# An antibody Fv against a THAP-type domain

The target is a THAP-type domain-containing protein from the TACK group of archaea. The site is a polar, aspartate-rich loop and the helices beside it.

Target: MGKVEKGITCSVLGCQESADRSMSLAKAKMSQDLDFDNSKKRVYLCRNHYKDWKKSSKEDRENERMRWN

Starting Fv: VH: EVQLVESGGGLVKPGGSLKLSCAASGFTFSYYRMSWVRQTPEKRLEWVAMITAYKAKTYYPDSVKGRFTISRDNAKNTLYLQMSSLRSEDTAMYYCARNNQLIGMQYWGQGTLVTVSA VL: DIQMTQSPASQSASLGESVTITCLASQTINDDLAWYQQKPGKSPQLLIYAASNLFDGVPSRFSGSGSGTKFSFKISSLQAEDFVSYYCQQYFSIPYTFGGGTKLEIK

Predicted starting complex, target first:
Amino acid sequence: MGKVEKGITCSVLGCQESADRSMSLAKAKMSQDLDFDNSKKRVYLCRNHYKDWKKSSKEDRENERMRWN
Amino acid sequence: EVQLVESGGGLVKPGGSLKLSCAASGFTFSYYRMSWVRQTPEKRLEWVAMITAYKAKTYYPDSVKGRFTISRDNAKNTLYLQMSSLRSEDTAMYYCARNNQLIGMQYWGQGTLVTVSA
Amino acid sequence: DIQMTQSPASQSASLGESVTITCLASQTINDDLAWYQQKPGKSPQLLIYAASNLFDGVPSRFSGSGSGTKFSFKISSLQAEDFVSYYCQQYFSIPYTFGGGTKLEIK
């Protein structure tokens, strides 16, 4: 589970919200909309940006599954 | 098959304006980041604009910021570059490209030539 | 901005030889580096992404290595069609930037 310890700020550039979820940088970069501080291996997302990530990464996640067939 | 076809290049005087188009096919255009990349007569490649897929957020290098505007029409599967206040150093072949944060510029169009000359 | 310094600017070689092209990044780009081939009169074509991964359909004689700031691109057993231009590009951070290019010429 990608839960985040208190006090960690969302990794989306320009965001100052408290983070709610975490994922690897590689998984985060499947987003076609969100931009991150790429110097870190983990990306932390606030609730709103996690919802945005789910929408904007859907095609890349589905293409990855098809490639593994 | 992914295809990108640029158009709208031509000869323009310094200070002038020009709007480039890129027609996309063979993929769901609205799902992808798109970029414009130019190649100068000296063969240097320079990224000049990017637009994100869902929220259509735009990014530019300082060299064109304030003069170039990237936009997209997802209903028409078309990417645009509005260029204004053109300078001689903007002379280049302009390519559109589908880009991805994990891979870079996967697919490129054939380019459209912009010449800025008095 | 991240500067990409590509060397050499040109290189001569014979068929069947191997060549290595280098890109240096002015700061870490992890492995967010692509290599492109550009034939005369054509647009660039992706060969390698993430420093070392061959793009689909790219012959295995092309390879890439490196991470951080120093990256290498190698062509083993040069074929006639390989004597064209090559560019590296970082996609770690905006603005995305390219190396200056390497023109590979037959000896």
């Amino acid at each position: 589970m990608g839960k985040v310890e208190k006090g960690i700020t969302c990794s989306v550039l320009g965001c100052q919200e408290s983070a709610d979820r975490s994922m690897s940088l590689a998984k985060a970069k499947m987003s076609q909309d969100l931009d991150f501080d790429n110097s870190k291996k983990r990306v932390y997302l606030c609730r709103n940006h996690y919802k945005d990530w789910k929408k904007s990464s859907k095609e890349d996640r589905e293409n990855e599954r098809m490639r593994w067939n | 098959e992914v295809q990108l076809v640029e158009s709208g290049g031509g000869l323009v005087k310094p200070g002038g304006s020009l709007k480039l188009s890129c027609a996309a096919s063979g993929f769901t255009f609205s799902y992808y980041r798109m970029s414009w990349v130019r190649q100068t007569p000296e063969k240097r490649l320079e990224w000049v604009a990017m637009i994100t897929a869902y929220k259509a957020k735009t990014y530019y290098p300082d060299s064109v910021k304030g003069r170039f505007t990237i936009s997209r029409d997802n209903a028409k599967n078309t990417l645009y570059l509005q260029m204004s206040s053109l300078r001689s150093e903007d002379t280049a072949m302009y390519y559109c490209a589908r880009n991805n944060q994990l891979i870079g510029m996967q697919y490129w169009g054939q380019g459209t030539l912009v010449t800025v000359s008095a | 901005d991240i500067q990409m310094t590509q060397s050499p600017a040109s290189q001569s070689a014979s068929l069947g030889e191997s060549v290595t092209i280098t890109c240096l990044a002015s700061q870490t780009i992890n492995d967010d580096l692509a290599w492109y081939q550009q034939k005369p009169g054509k647009s660039p074509q992706l060969l390698i992404y993430a420093a070392s991964n061959l793009f689909d359909g790219v012959p295995s004689r092309f390879s890439g290595s490196g991470s951080g700031t120093k990256f290498s691109f190698k062509i083993s057993s040069l074929q006639a069609e390989d004597f064209v231009s090559y560019y590296c590009q970082q996609y770690f951070s905006i603005p995305y930037t390219f190396g200056g290019g390497t023109k590979l010429e037959i000896k």

The loop runs from target S31 to S39, with K29, D52, E59 and D60 on the helices. Numbering is sequential along each chain, not an antibody scheme. Every structure and outcome here is computed, with no assay behind it. Each design is compared with the parent, the best design so far.

## Heavy CDR-H1, CDR-H2 and their neighbours

Under the heavy Y31W variant, interaction with the target is predicted to be essentially unaffected. Tyrosine and tryptophan both rest against target E59, so a larger ring seems to offer this carboxylate nothing new. The parent stays.

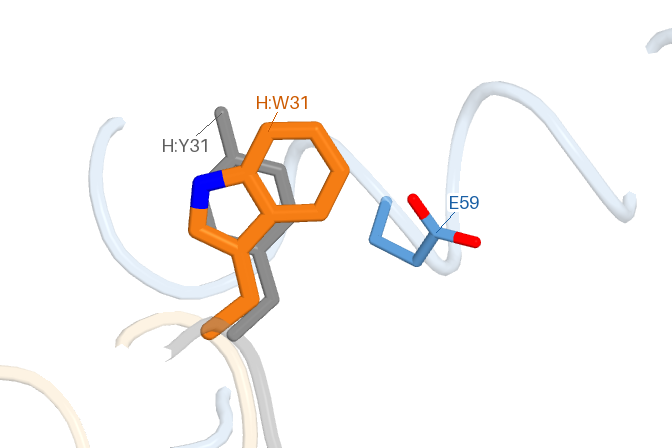
Heavy Y31W beside target E59, with the old side chain gray, the new one orange and target residues blue. Dashes in these pictures mark polar contacts in a single prediction; a bond that most other predictions lack is treated as absent in the text.

Heavy K55L is predicted to be favorable for binding, and becomes the parent. This CDR-H2 lysine forms a salt bridge with target D52. Leucine packs against D52 instead, keeping the packing and backbone hydrogen bond to target D33. An exposed salt bridge can be worth little once lysine's flexibility and lost hydration are paid for, which may explain the gain.

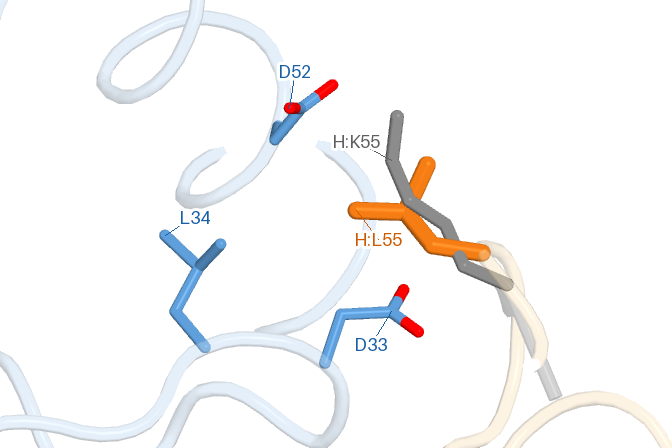
Heavy K55L with target D33, L34 and D52.

The set heavy Y54W + heavy L55R + light F92T underperforms the parent in the prediction and is dropped. Arginine restores the bridge to target D52, while tryptophan packs on target D33 and K55 but loses tyrosine's hydrogen bond to that lysine. In CDR-L3, threonine gives up phenylalanine's packing on target N38 and S39. Any of these could be responsible.

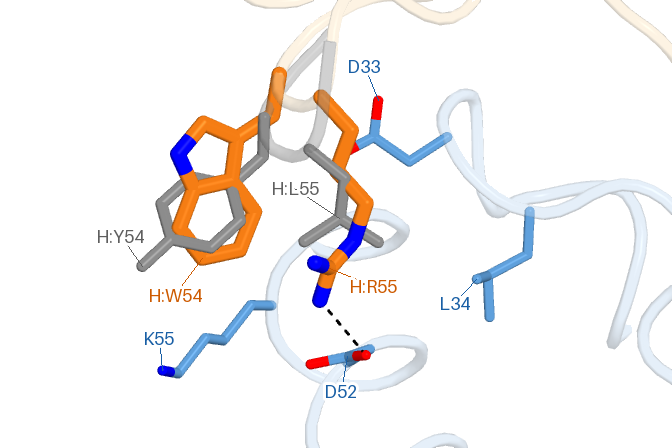
Heavy Y54W and L55R with target D33, L34, D52 and K55.

With heavy Y31N + heavy Y32H, the modelled interaction is favoured, and both substitutions are carried forward. The CDR-H1 tyrosines only lean on or graze target E59, whereas asparagine and histidine each hydrogen-bond to it. Compact donors plausibly suit a carboxylate better, though the credit belongs to the pair. A backbone hydrogen bond to target Q32 also passes from heavy R33 to heavy Q101.

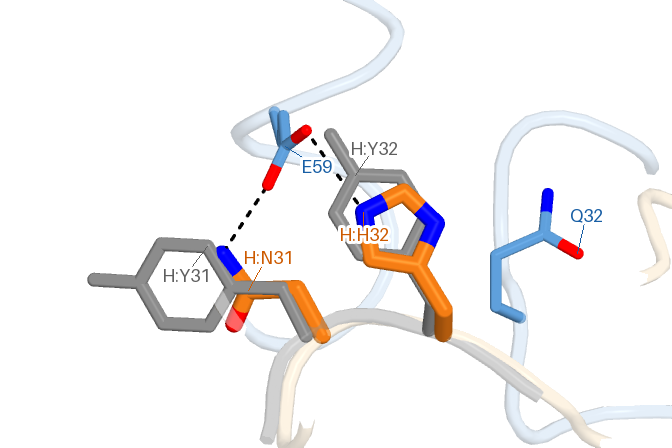
Heavy Y31N and Y32H with target Q32 and E59.

Heavy Y54S + heavy N100H + light S93R is computed to be favorable for binding, giving a new parent. Serine trades packing on target K55 and S56 for a side-chain hydrogen bond to target D33. In CDR-H3, histidine keeps asparagine's bond to target D60, adds one to target Q32 and packs against both. The CDR-L3 arginine only brushes target D37, and heavy L102 loses contact with target M30. The new polar bonds are a likely benefit, but no substitution is isolated.

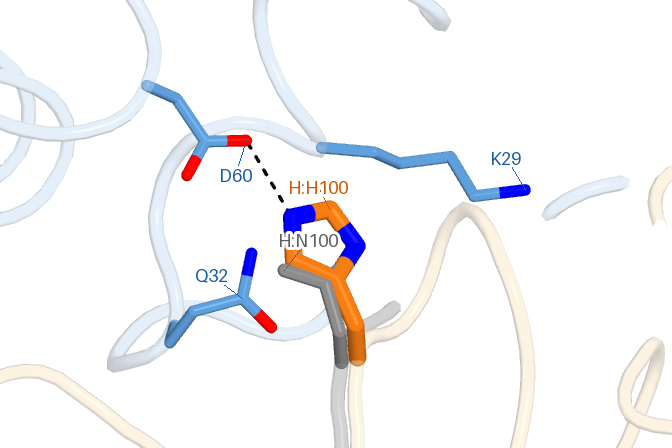
Heavy N100H with target K29, Q32 and D60.

Heavy A56S roughly matches the parent in the prediction and is not kept. Both side chains hardly reach target D33 from this edge of CDR-H2. Heavy T52 loses its hydrogen bond to D33, with no evident cost.

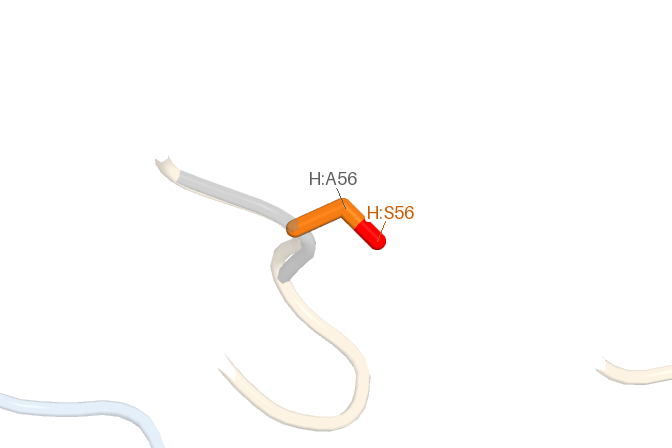
Heavy A56S, with no target residue close enough to be drawn.

## The light chain, CDR-H3 and the target loop

Under light D32G + light F92L, the predicted interaction is disfavoured, so the parent stands. Glycine removes the CDR-L1 salt bridge to target K29. Leucine keeps the backbone bond and packing with target N38 but no longer reaches S39. Lost charge pairing, reduced packing or both could account for the decline.

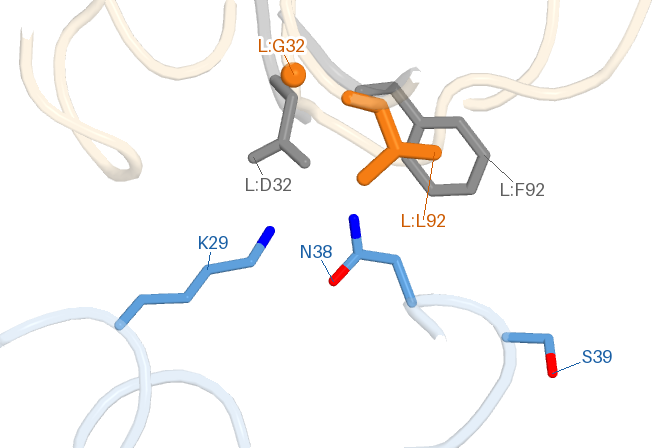
Light D32G and F92L with target K29, N38 and S39.

Heavy R33E + heavy Y59S + heavy H100F is predicted to be strongly unfavorable for binding and is discarded. The variant cannot be placed reliably, so its contacts are unknown. In the parent, heavy R33 bonds to the backbone of target Q32 and L34 and pairs with target D35, which heavy Y59 also hydrogen-bonds. Glutamate would probably repel D35, serine may fall short of it, and phenylalanine cannot make histidine's hydrogen bonds.

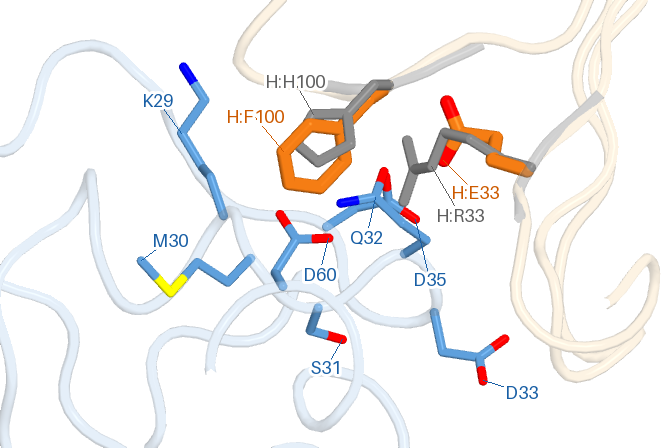
Heavy R33E and H100F laid onto the parent's pose, with target residues including Q32, D33, D35 and D60.

The set heavy H100F + light D32Y falls far below the parent in the prediction and is also dropped. Phenylalanine packs on target M30, Q32 and D60 without histidine's hydrogen bonds. Tyrosine replaces the salt bridge to target K29 with a hydrogen bond and packing, and light N30 loses its bond to target N38. Both large declines include H100F, which suggests that this position needs a polar side chain, though it never changes alone.

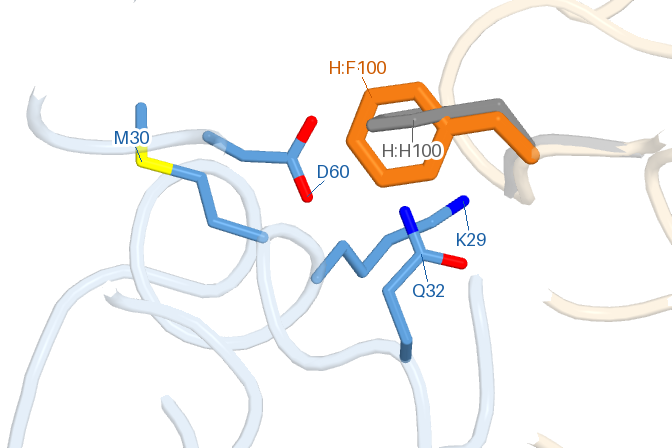
Heavy H100F with target K29, M30, Q32 and D60.

With heavy N99F + light N30T, the computed interaction is about unchanged, and the parent stays. Heavy position 99, in CDR-H3, scarcely meets target Q32 with either side chain. Threonine loses the CDR-L1 hydrogen bond to the backbone of target N38, while contacts around target S31 and Q32 rearrange. That bond may be dispensable, unless the other changes compensate.

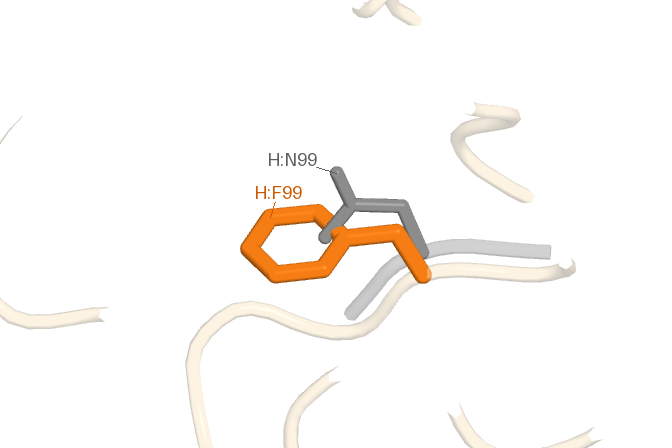
Heavy N99F, with no target residue near enough to appear.

Heavy L102H + light F92G is expected to be unfavorable for binding and is not kept. At the CDR-H3 position, histidine only grazes target K29, where leucine packs against it. Glycine retains the backbone bond to target N38 but has no side chain to cover N38 and S39. Heavy R33 also loses its bond to target L34. Thinner packing is a plausible cause.

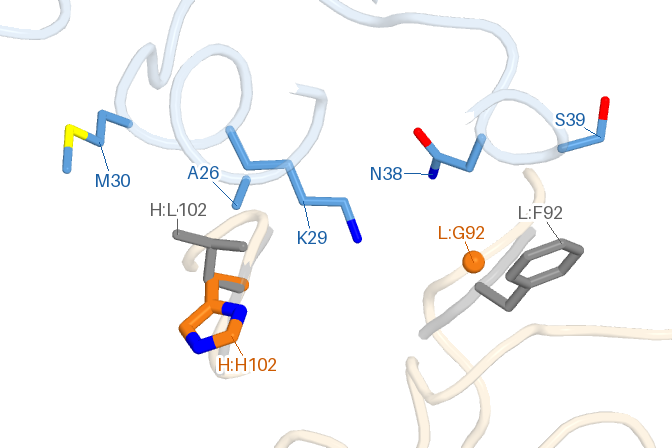
Heavy L102H and light F92G with target A26, K29, M30, N38 and S39.

The set light N30E + light D32L underperforms the parent in the model and is set aside. Glutamate exchanges the bond to target N38 for a salt bridge with target K41. Leucine packs on N38 and abandons target K29. The new charge pair apparently does not make up for what is lost.

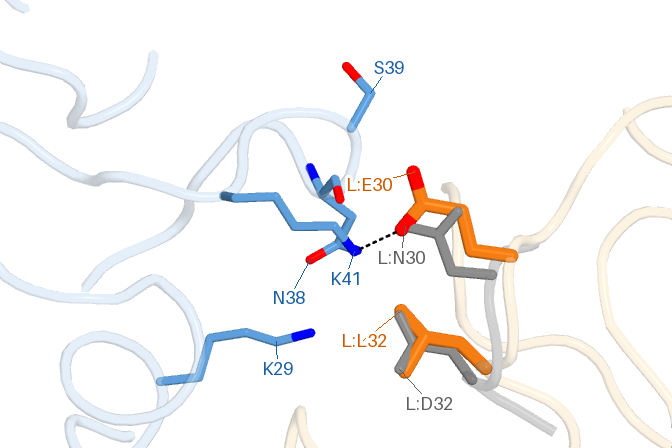
Light N30E and D32L with target K29, N38, S39 and K41.

## Around target E59, Q32 and N38

Under heavy N31I, interaction with the target is predicted to be disfavoured, so asparagine stays. Isoleucine packs against target E59 but cannot hydrogen-bond to it, and heavy T52 loses its bond to target D33. Since the T52 bond also disappears harmlessly with heavy A56S, the missing donor to E59 is the likelier cause.

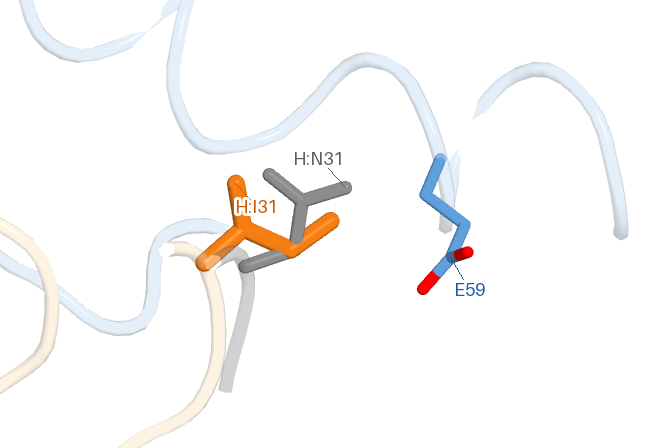
Heavy N31I beside target E59.

Heavy Q101N is computed to be neutral for binding and is not adopted. The shorter CDR-H3 amide still packs on target K29 and bonds to the backbone of target S31. It loses the bond to target L34 but gains bonds to K29 and Q32, while heavy R33 releases the Q32 backbone. These exchanges seem to balance.

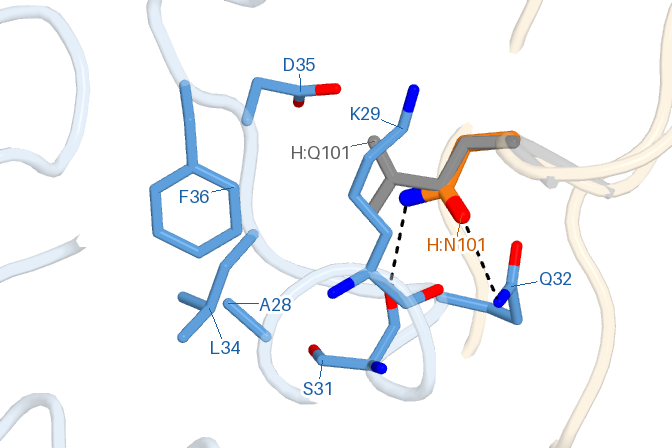
Heavy Q101N with target residues including K29, S31, Q32 and L34.

The set heavy Q101H + light F92Y ranks below the parent in the prediction and is dropped. Histidine keeps the bond to target L34 and adds packing on target D35, but loses the bond to target S31. Tyrosine swaps packing on target S39 for a hydrogen bond to its backbone. Heavy R33 again loses its bond to L34. The contacts do not single out a cause.

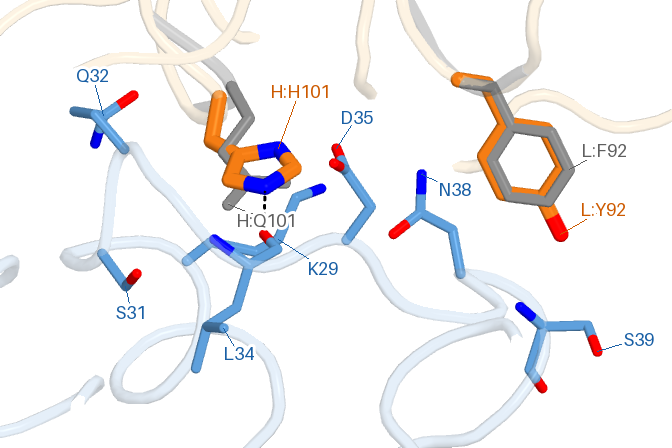
Heavy Q101H and light F92Y with target residues including S31, L34, D35, N38 and S39.

## What this target wants

The best design carries heavy Y31N + Y32H + Y54S + K55L + N100H and light S93R. Its predicted binding is far better than that of the starting Fv, with moderate confidence in the modelled interface.

Final Fv: VH: EVQLVESGGGLVKPGGSLKLSCAASGFTFSNHRMSWVRQTPEKRLEWVAMITASLAKTYYPDSVKGRFTISRDNAKNTLYLQMSSLRSEDTAMYYCARNHQLIGMQYWGQGTLVTVSA VL: DIQMTQSPASQSASLGESVTITCLASQTINDDLAWYQQKPGKSPQLLIYAASNLFDGVPSRFSGSGSGTKFSFKISSLQAEDFVSYYCQQYFRIPYTFGGGTKLEIK

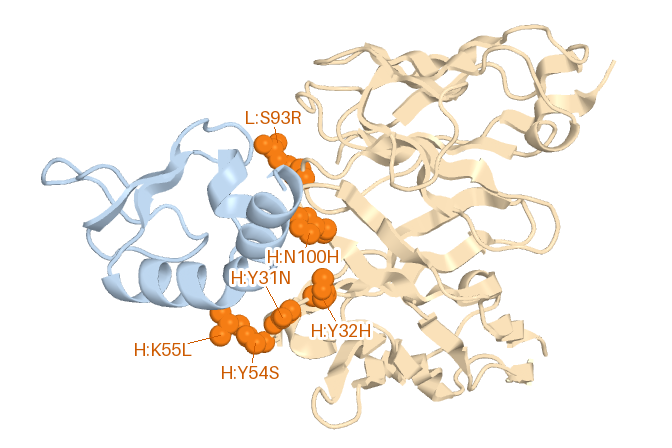
The final complex, with the target pale blue, the binder pale orange and side chains that differ from the start as orange spheres.

The predictions favor compact hydrogen-bond donors facing the target's carboxylates: heavy N31 and H32 at E59, heavy S54 alongside T52 at D33, and heavy H100 between Q32 and D60. They favor keeping heavy R33 and Y59 on target D35, light D32 opposite target K29, and an amide at heavy 101 against the loop backbone.

Nonpolar packing is favored at heavy L55 beside target D33, heavy L102 on target K29, and light F92 over target N38 and S39. Heavy 56 and 99 appear to be peripheral.

The predictions argue against nonpolar residues at heavy 31 or 100, an acid at heavy 33, and replacing light D32 or F92. Apart from heavy 31, these warnings rest on combined substitutions and are less certain. A new salt bridge is no guarantee of better predicted binding.